# An antibody Fv against a Vibrionaceae DUF3617 protein

The starting design is an antibody Fv that sits against several strands of its target, a DUF3617 domain-containing protein from Vibrionaceae. All structures here are computer models, and every effect on binding is predicted from them, not measured.

Target sequence: MKRKLLGLLMFSFPCLALSSGGYEVSVMVKDAEKELIFPSLEMPFFGQTVISHAGDCAYSGKLTQESETTIRLEGKMSCHYKEGDSFMDMPALSLDGSGQVASIELGDGDAHMWKYNVEVKPIN

Starting design: VH: EVQLVESGAEVKKPGSSVKVSCKASGDTFSNSAISWVRQAPGQGLEWMGGIIPFKTLINYAQKFQGRVTITADESTSTAYMELSSLRSEDTAVYYCARGDIEFDDSNVYYGPMDVWGQGTTVTVSS VL: QSALTQPASVSGSLGQSVTISCTGSSSDIGDDNYVSWYQQHPGKAPNLMIYDDERASGVSNRFSGSKSGNTASLTISGLQAEDEADYYCSSSKKIFGPVFGGGTKLTVL

Computed backbone of the complex, before any changes:
């Protein structure tokens, strides 16, 4: 029983340079019917790991410069449930340095899929 | 017909790392998951982690979190498992296995492993 | 230390039936979990036999799986010599991967 996966890429405004003030990163992870909305991660410097918590889970994000106009987000998520622990390396994302919304999905239905949504915004 | 072919046997010293490859042939690598399962001599099966290559989503079992790194190269239909800081109790046969990602009303989970590699023997001795 | 408990060994005579049990907590074996069964001959990779209550492709109808409460069962009828192997149950859990039972050695007498 195979499922199709669809990533949604959004248009972003052109940016001539990466943000020198860093990025604000907003993360949401949906697992079946449960949504985890992580408090925004402020990432003033590339290569710095920043952690945010939601429910029983911690999201650890790191941004690096990928090119003159793109940034790379690497995320890890760990959850500590009653029934056991879950450890996950999230899909790495190549994002526009002017700001972007991106998502990765598993499943082909509505309320019963896994979803990873990210928005990055420059900090001025 | 899908086949999984693993890299050859390895002998390693304690404290080193080992990286095992698993090449898929036949059907597509996409829309399925590759799991890594190990079996120490005379012991049972242990799931170590898995990867969904198309989206590069990776899950690790608690026991191996921090020591195992799972990756895949979709262009070569090859998955990799690297186990670091090896100890003598890591001596085992390491299998890769393929299954679909399954969905029901409440959960997303790894489906049954219907194709298995031949196994890679890793021996850790001084 | 398996999350699922299986007997270490079972035996049966040619032509008889045998049942191998697999017991877990309500979170490991319950309404929200699917149990699979794998057969493993010495020196060989495991082979999928049962997913939930369905046989994998090519598997004899002598093999059947069931689940009641927190216990799954594999029943093998009409035992044959080639059924002598190790049998593992596995339970699916959310996206943090399956767990295996400790395995059962089946001896055909």
């Amino acid at each position: 029983m195979k499922r199709k996966l669809l990533g949604l890429l959004m248009f972003s405004f052109p940016c001539l340079a990466l943000s020198s003030g860093g990025y604000e990163v907003s993360v949401m992870v949906k697992d079946a019917e449960k949504e985890l909305i992580f408090p925004s991660l402020e990432m003033p410097f590339f290569g710095q790991t920043v952690i945010s918590h939601a429910g029983d889970c911690a999201y650890s994000g790191k941004l690096t410069q990928e090119s003159e106009t793109t940034i790379r987000l690497e995320g890890k998520m760990s959850c500590h449930y009653k029934e056991g622990d879950s450890f996950m390396d999230m899909p790495a994302l190549s994002l526009d340095g002017s700001g972007q919304v991106a998502s990765i999905e598993l499943g082909d239905g509505d309320a019963h899929m896994w979803k990873y949504n990210v928005e990055v915004k420059p900090i001025n | 017909e899908v086949q999984l072919v693993e890299s050859g046997a390895e002998v390693k010293k304690p404290g080193s790392s080992v990286k095992v490859s698993c090449k898929a042939s036949g059907d597509t690598f996409s829309n399925s998951a590759i799991s890594w399962v190990r079996q120490a001599p005379g012991q049972g099966l242990e799931w170590m982690g898995g990867i969904i290559p198309f989206k590069t989503l990776i899950n690790y079992a608690q026991k191996f979190q921090g020591r195992v790194t799972i990756t895949a190269d979709e262009s070569t239909s090859t998955a990799y498992m690297e186990l670091s800081s090896l100890r003598s109790e890591d001596t085992a046969v390491y299998y890769c296995a393929r299954g679909d990602i399954e969905f029901d009303d409440s959960n997303v989970y790894y489906g049954p492993m219907d194709v298995w590699g031949q196994g890679t023997t890793v021996t850790v001795s001084s | 230390q398996s999350a699922l408990t299986q007997p270490a060994s079972v035996s049966g005579s040619l032509g008889q039936s045998v049942t191998i049990s697999c017991t877990g907590s309500s979170s490991d074996i319950g309404d929200d979990n699917y149990v699979s069964w794998y057969q493993q001959h010495p020196g060989k990779a495991p082979n999928l036999m049962i997913y939930d209550d369905e046989r994998a492709s090519g598997v004899s109808n002598r093999f059947s799986g069931s689940k009641s409460g927190n216990t799954a069962s594999l029943t093998i009828s009409g035992l044959q010599a080639e059924d002598e192997a190790d049998y593992y149950c596995s339970s699916s859990k959310k996206i943090f991967g399956p767990v295996f039972g400790g395995g059962t050695k089946l001896t055909v007498l």

Numbering is sequential along each chain. Binder residues carry the prefix VH or VL, and unprefixed residues belong to the target.

CDR-H2 and the adjoining framework run alongside a target strand, with backbone hydrogen bonds joining VH Ile58 to Asp89 and VH Tyr60 to Phe87. Side chains of CDR-H2 and CDR-H3 meet a hydrophobic surface formed by Ile104, Leu106, Met113 and Trp114, while CDR-L3 reaches Tyr81, Glu83 and Ser86. Each round makes one substitution in the working design, the best variant so far.

## CDR-H3 and its base

Round 1 makes VH F103E, replacing a phenylalanine that rests on Leu106 and Gly107. Per the model, this probably impairs recognition of the target severely. The variant cannot be placed reliably, so its contacts are unknown. A likely cause is the cost of stripping water from a carboxylate beside a nonpolar surface. The phenylalanine stays.

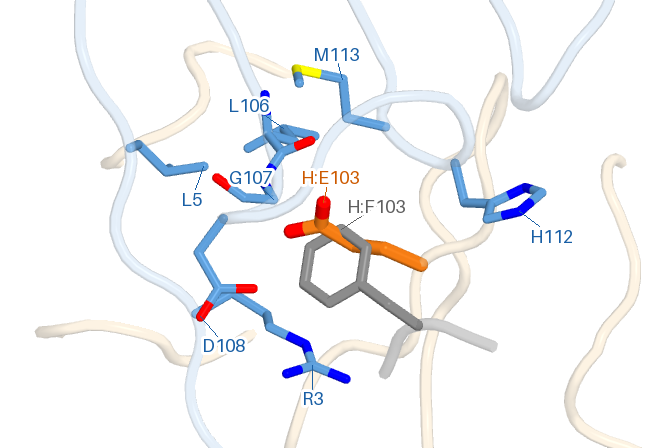
VH F103E laid onto the earlier design's pose near Leu106, Gly107 and Met113, with the old side chain gray, the new one orange and target residues blue. Only one of the repeated predictions is pictured each time, with dashes for its possible hydrogen bonds; the description keeps to bonds found in a majority of the models.

Round 2 tries VH R98Y at the base of the loop, where the arginine has no consistent target contact. Predicted binding holds about steady. The tyrosine finds no lasting partner either, and VH Lys55 loses its contact with Ile104 at no evident net cost. The working design is unchanged.

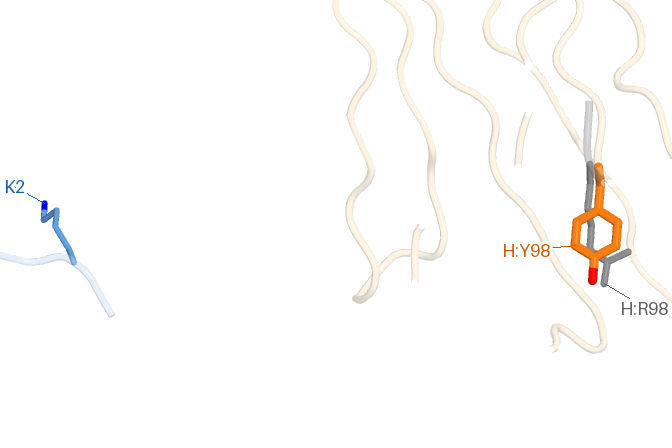
VH R98Y, shown with target Lys2.

## Along CDR-H2

In round 3 the binder is changed by VH T56E, at a threonine that only grazes Asp89, Met90 and Pro91. What follows is a predicted enhancement of binding. The glutamate is just as peripheral to the same residues, so the contacts do not explain the gain. VH T56E is carried forward.

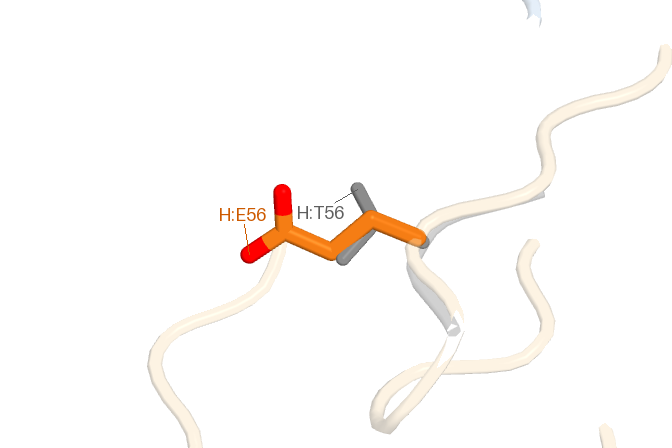
VH T56E, with no target residue near enough to be drawn.

Round 4 introduces VH L57D where the leucine lies against Pro91 and Trp114. Relative to the working design, the modelled interaction becomes far weaker, and no trustworthy arrangement of the complex emerges. Proline and tryptophan rings offer nonpolar faces that suit leucine, and a short, charged aspartate probably can neither cover them nor stay hydrated there. The leucine is retained.

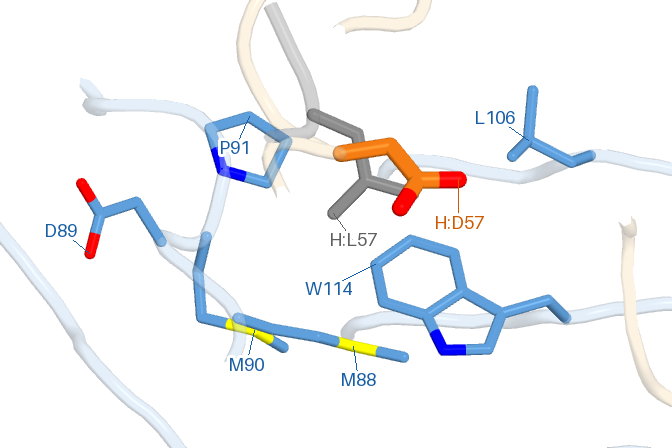
VH L57D laid onto the earlier design's pose, near target Met88, Met90, Pro91 and Trp114.

Round 5 makes VH N59T, at an asparagine in marginal contact with Phe87 and Met88. According to the structural model, this increases binding to the target. Threonine touches the same pair just as lightly, so the contacts offer no explanation. One possibility is that its β-branched side chain favors an extended backbone between the two residues that pair with the target strand. VH T59 aside, nothing else is altered, and the substitution joins the working design.

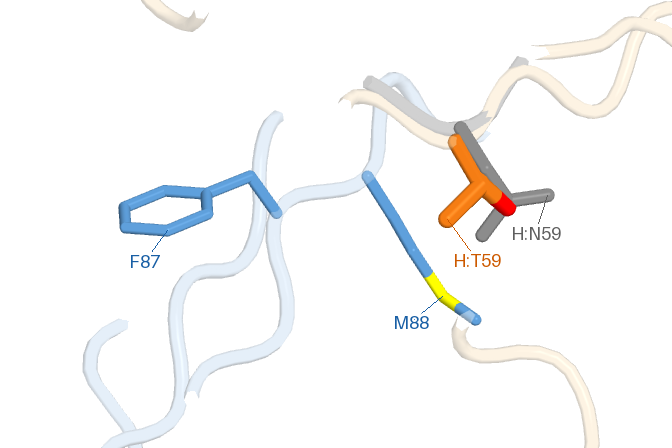
VH N59T beside target Phe87 and Met88.

## The surface around Leu106

Round 6 brings in VH K55Y, replacing a lysine that leans on Ile104. All told, the variant is predicted to bind more strongly. The tyrosine covers both Ile104 and Leu106, and a broad ring plausibly suits these aliphatic side chains better than a flexible, charged lysine. Contacts also shift at a distance: VL Ile95 trades Met88 for Tyr81 and gains a hydrogen bond from its backbone to Ser86, while VL Phe96 picks up Gly84. VH K55Y is kept.

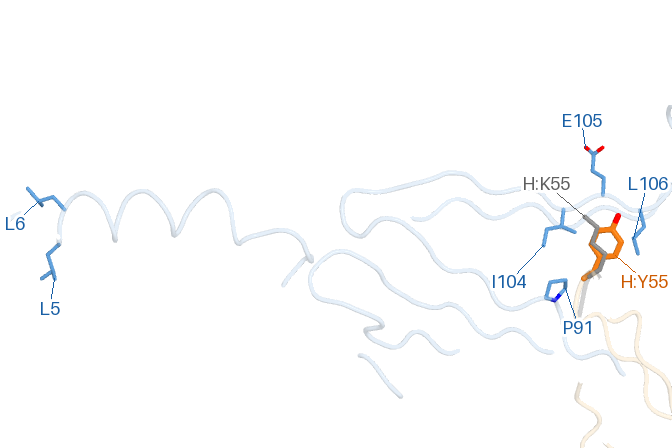
VH K55Y with target Pro91, Ile104 and Leu106.

Round 7 tests VH V108Y, at a valine that by now rests against Leu106. Per the model, this probably enhances recognition. The tyrosine keeps that contact and extends to Trp114. Nearby, VH Phe103 gains Met113, VH Ser106 forms a backbone-to-backbone hydrogen bond with Ala32, and VH Asn107 hydrogen-bonds to Asp31. The benefit may come both from the larger side chain and from a better-seated loop. VH V108Y is carried forward.

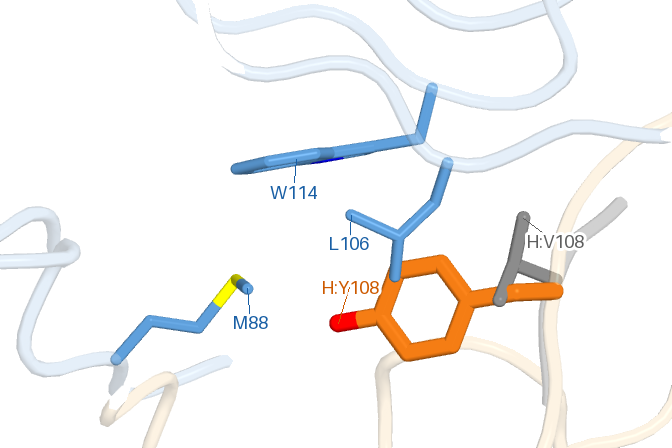
VH V108Y with target Met88, Leu106 and Trp114.

## CDR-L3

Round 8 tries VL F96K, at a phenylalanine spread across Tyr81, Glu83, Gly84, Asp85 and Ser86. Binding stays roughly level in the model. The lysine retains only Gly84 and Asp85. In CDR-H3, the hydrogen bonds to Ala32 and Asp31 disappear, and VH Asn107 shifts its packing from Asp31 to Ala32. A positive charge near this acidic stretch may offset the losses, although no new salt bridge appears. The working design keeps phenylalanine.

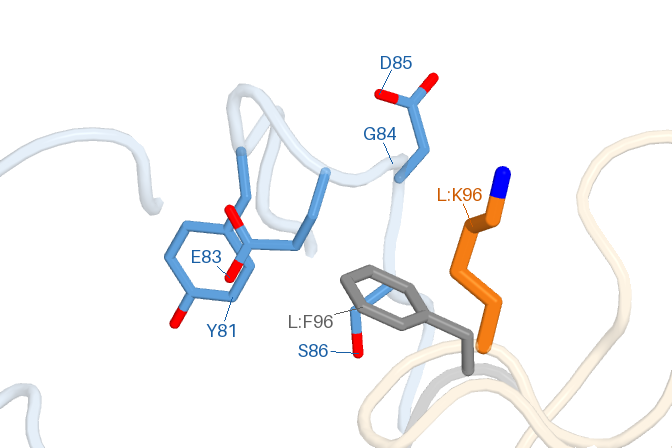
VL F96K with target Tyr81 and the stretch from Glu83 to Ser86.

## The aromatic side chains of VH

Round 9 changes the binder by VH Y55F, removing the hydroxyl from the ring that covers Ile104 and Leu106. The computed result is essentially no net effect on binding. Phenylalanine holds both contacts, which suggests that the ring does the work. The tyrosine remains.

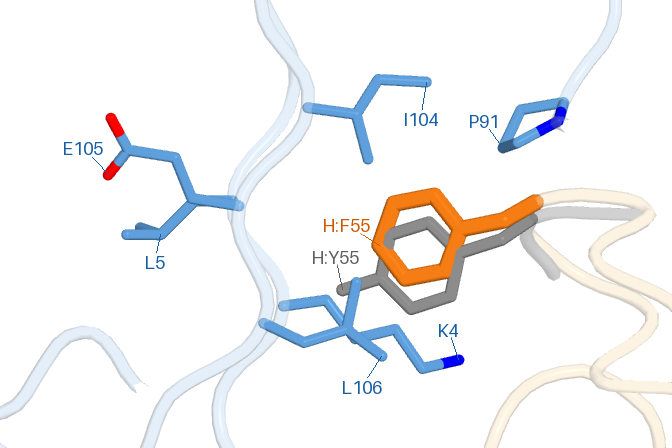
VH Y55F with target Pro91, Ile104 and Leu106.

Round 10 makes VH F103L, where the ring now meets Leu106, Gly107 and Met113. Relative to the working design, the predicted interaction is neither clearly stronger nor weaker. Leucine gives up Leu106, keeps Gly107 and Met113, and adds Asp108. Taken with the glutamate of round 1, this implies that the site needs nonpolar bulk but not necessarily a ring. The substitution is not adopted.

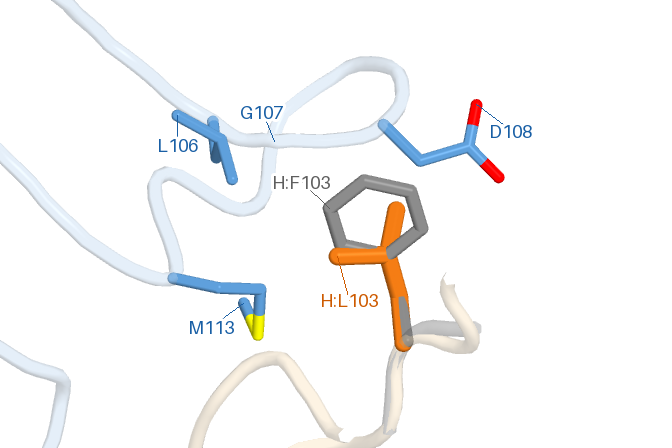
VH F103L with target Leu106, Gly107, Asp108 and Met113.

Round 11 applies VH Y108F to the tyrosine lying against Leu106 and Trp114. According to the structural model, binding is largely unaffected. Phenylalanine preserves both contacts and also meets Met88, so the advantage over valine probably lies in the size and reach of the ring, with little owed to the hydroxyl. Tyrosine stays in place.

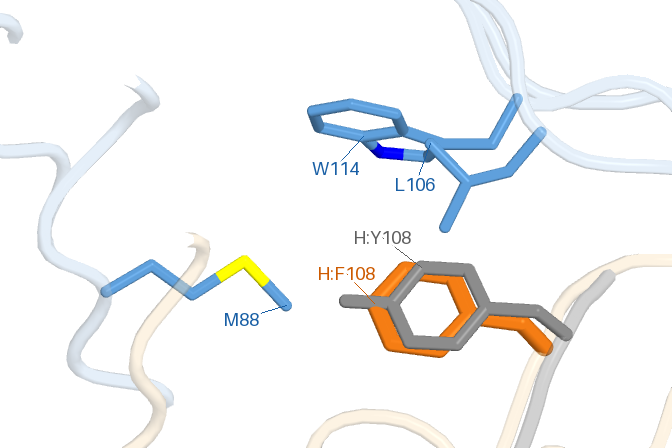
VH Y108F with target Met88, Leu106 and Trp114.

Round 12 makes VH Y55D, exchanging the ring over Ile104 and Leu106 for a small acid. All told, this variant is expected to bind more weakly. Aspartate still touches Ile104 but, like the original lysine, misses Leu106. The four residues seen here fit a preference for an uncharged ring that spans both, though shape and charge are not tested separately. The substitution is set aside.

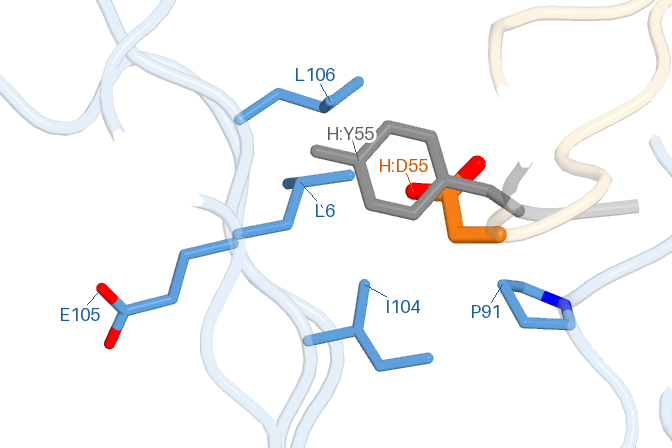
VH Y55D with target Ile104, Glu105 and Leu106.

## Hydrogen bonds to Asp31 and Asp89

Round 13 introduces VH N107S, shortening an asparagine that both touches and hydrogen-bonds to Asp31. Per the model, recognition probably remains intact. Serine loses that bond and settles against Ala32. The bond may be worth little because water can satisfy the same polar groups. The working design keeps asparagine.

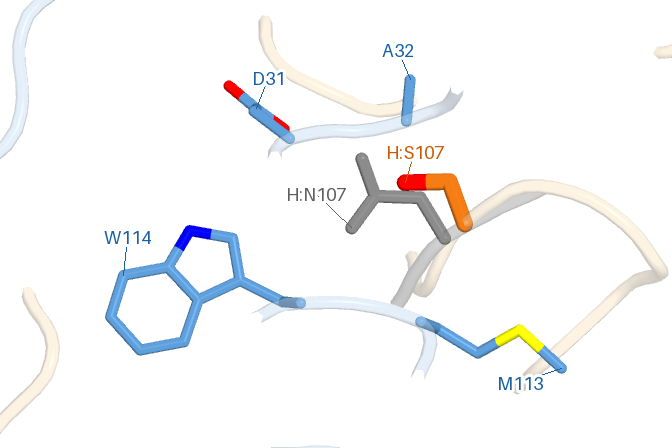
VH N107S with target Asp31, Ala32, Met113 and Trp114.

Round 14 tries VH I58N, at an isoleucine that lies against Asp89 and pairs with its backbone. Predicted binding drops. Asparagine preserves both interactions, so the contacts leave the loss unexplained. Its lower tendency to form strands may make the paired conformation less favorable. The isoleucine is retained.

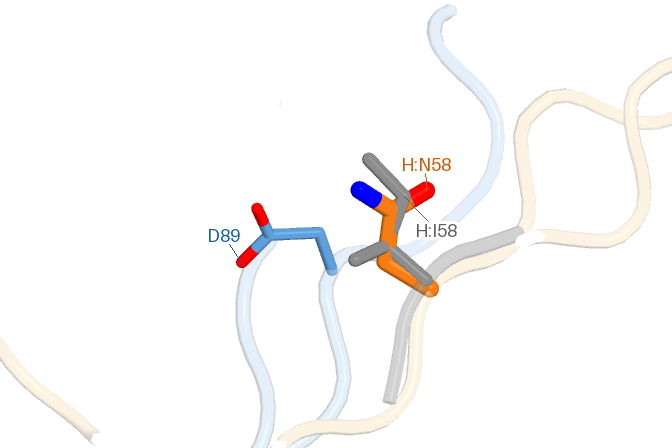
VH I58N beside target Asp89.

## The whole interface

The best design is the one reached in round 7, carrying VH T56E/N59T/K55Y/V108Y with VL unchanged. Its predicted binding is far better than that of the start, and its interface is modelled with confidence.

Final design: VH: EVQLVESGAEVKKPGSSVKVSCKASGDTFSNSAISWVRQAPGQGLEWMGGIIPFYELITYAQKFQGRVTITADESTSTAYMELSSLRSEDTAVYYCARGDIEFDDSNYYYGPMDVWGQGTTVTVSS VL: QSALTQPASVSGSLGQSVTISCTGSSSDIGDDNYVSWYQQHPGKAPNLMIYDDERASGVSNRFSGSKSGNTASLTISGLQAEDEADYYCSSSKKIFGPVFGGGTKLTVL

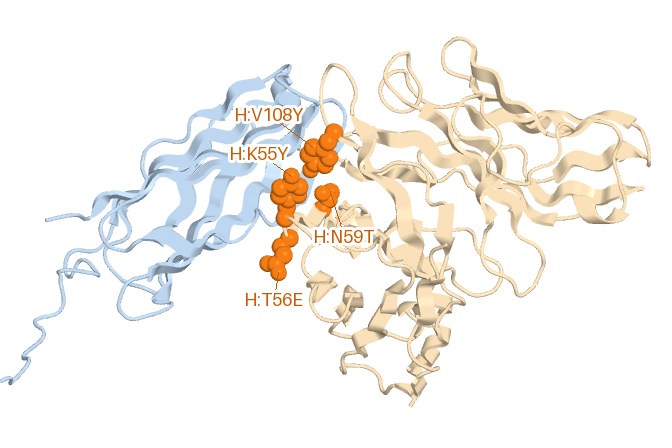
The whole final complex, with the target pale blue, the binder pale orange and side chains that differ from the start as orange spheres.

The predictions favor a binder that covers the target's hydrophobic surface with substantial nonpolar side chains. Tyrosine or phenylalanine serves at VH 55, over Ile104 and Leu106, and at VH 108, against Leu106 and Trp114. Leucine suits VH 57, beside Pro91 and Trp114, and either phenylalanine or leucine suits VH 103.

Where VH 58 and VH 60 pair with the backbone of Asp89 and Phe87, the models prefer β-branched residues to asparagine: isoleucine at VH 58 and threonine at VH 59. They also favor glutamate over threonine at VH 56, for no evident structural reason. VH 98, VH 107 and VL 96 each tolerate the one alternative tried. The changes to avoid are asparagine at VH 58 and acidic side chains facing the hydrophobic surface, at VH 55 and above all at VH 57 and VH 103.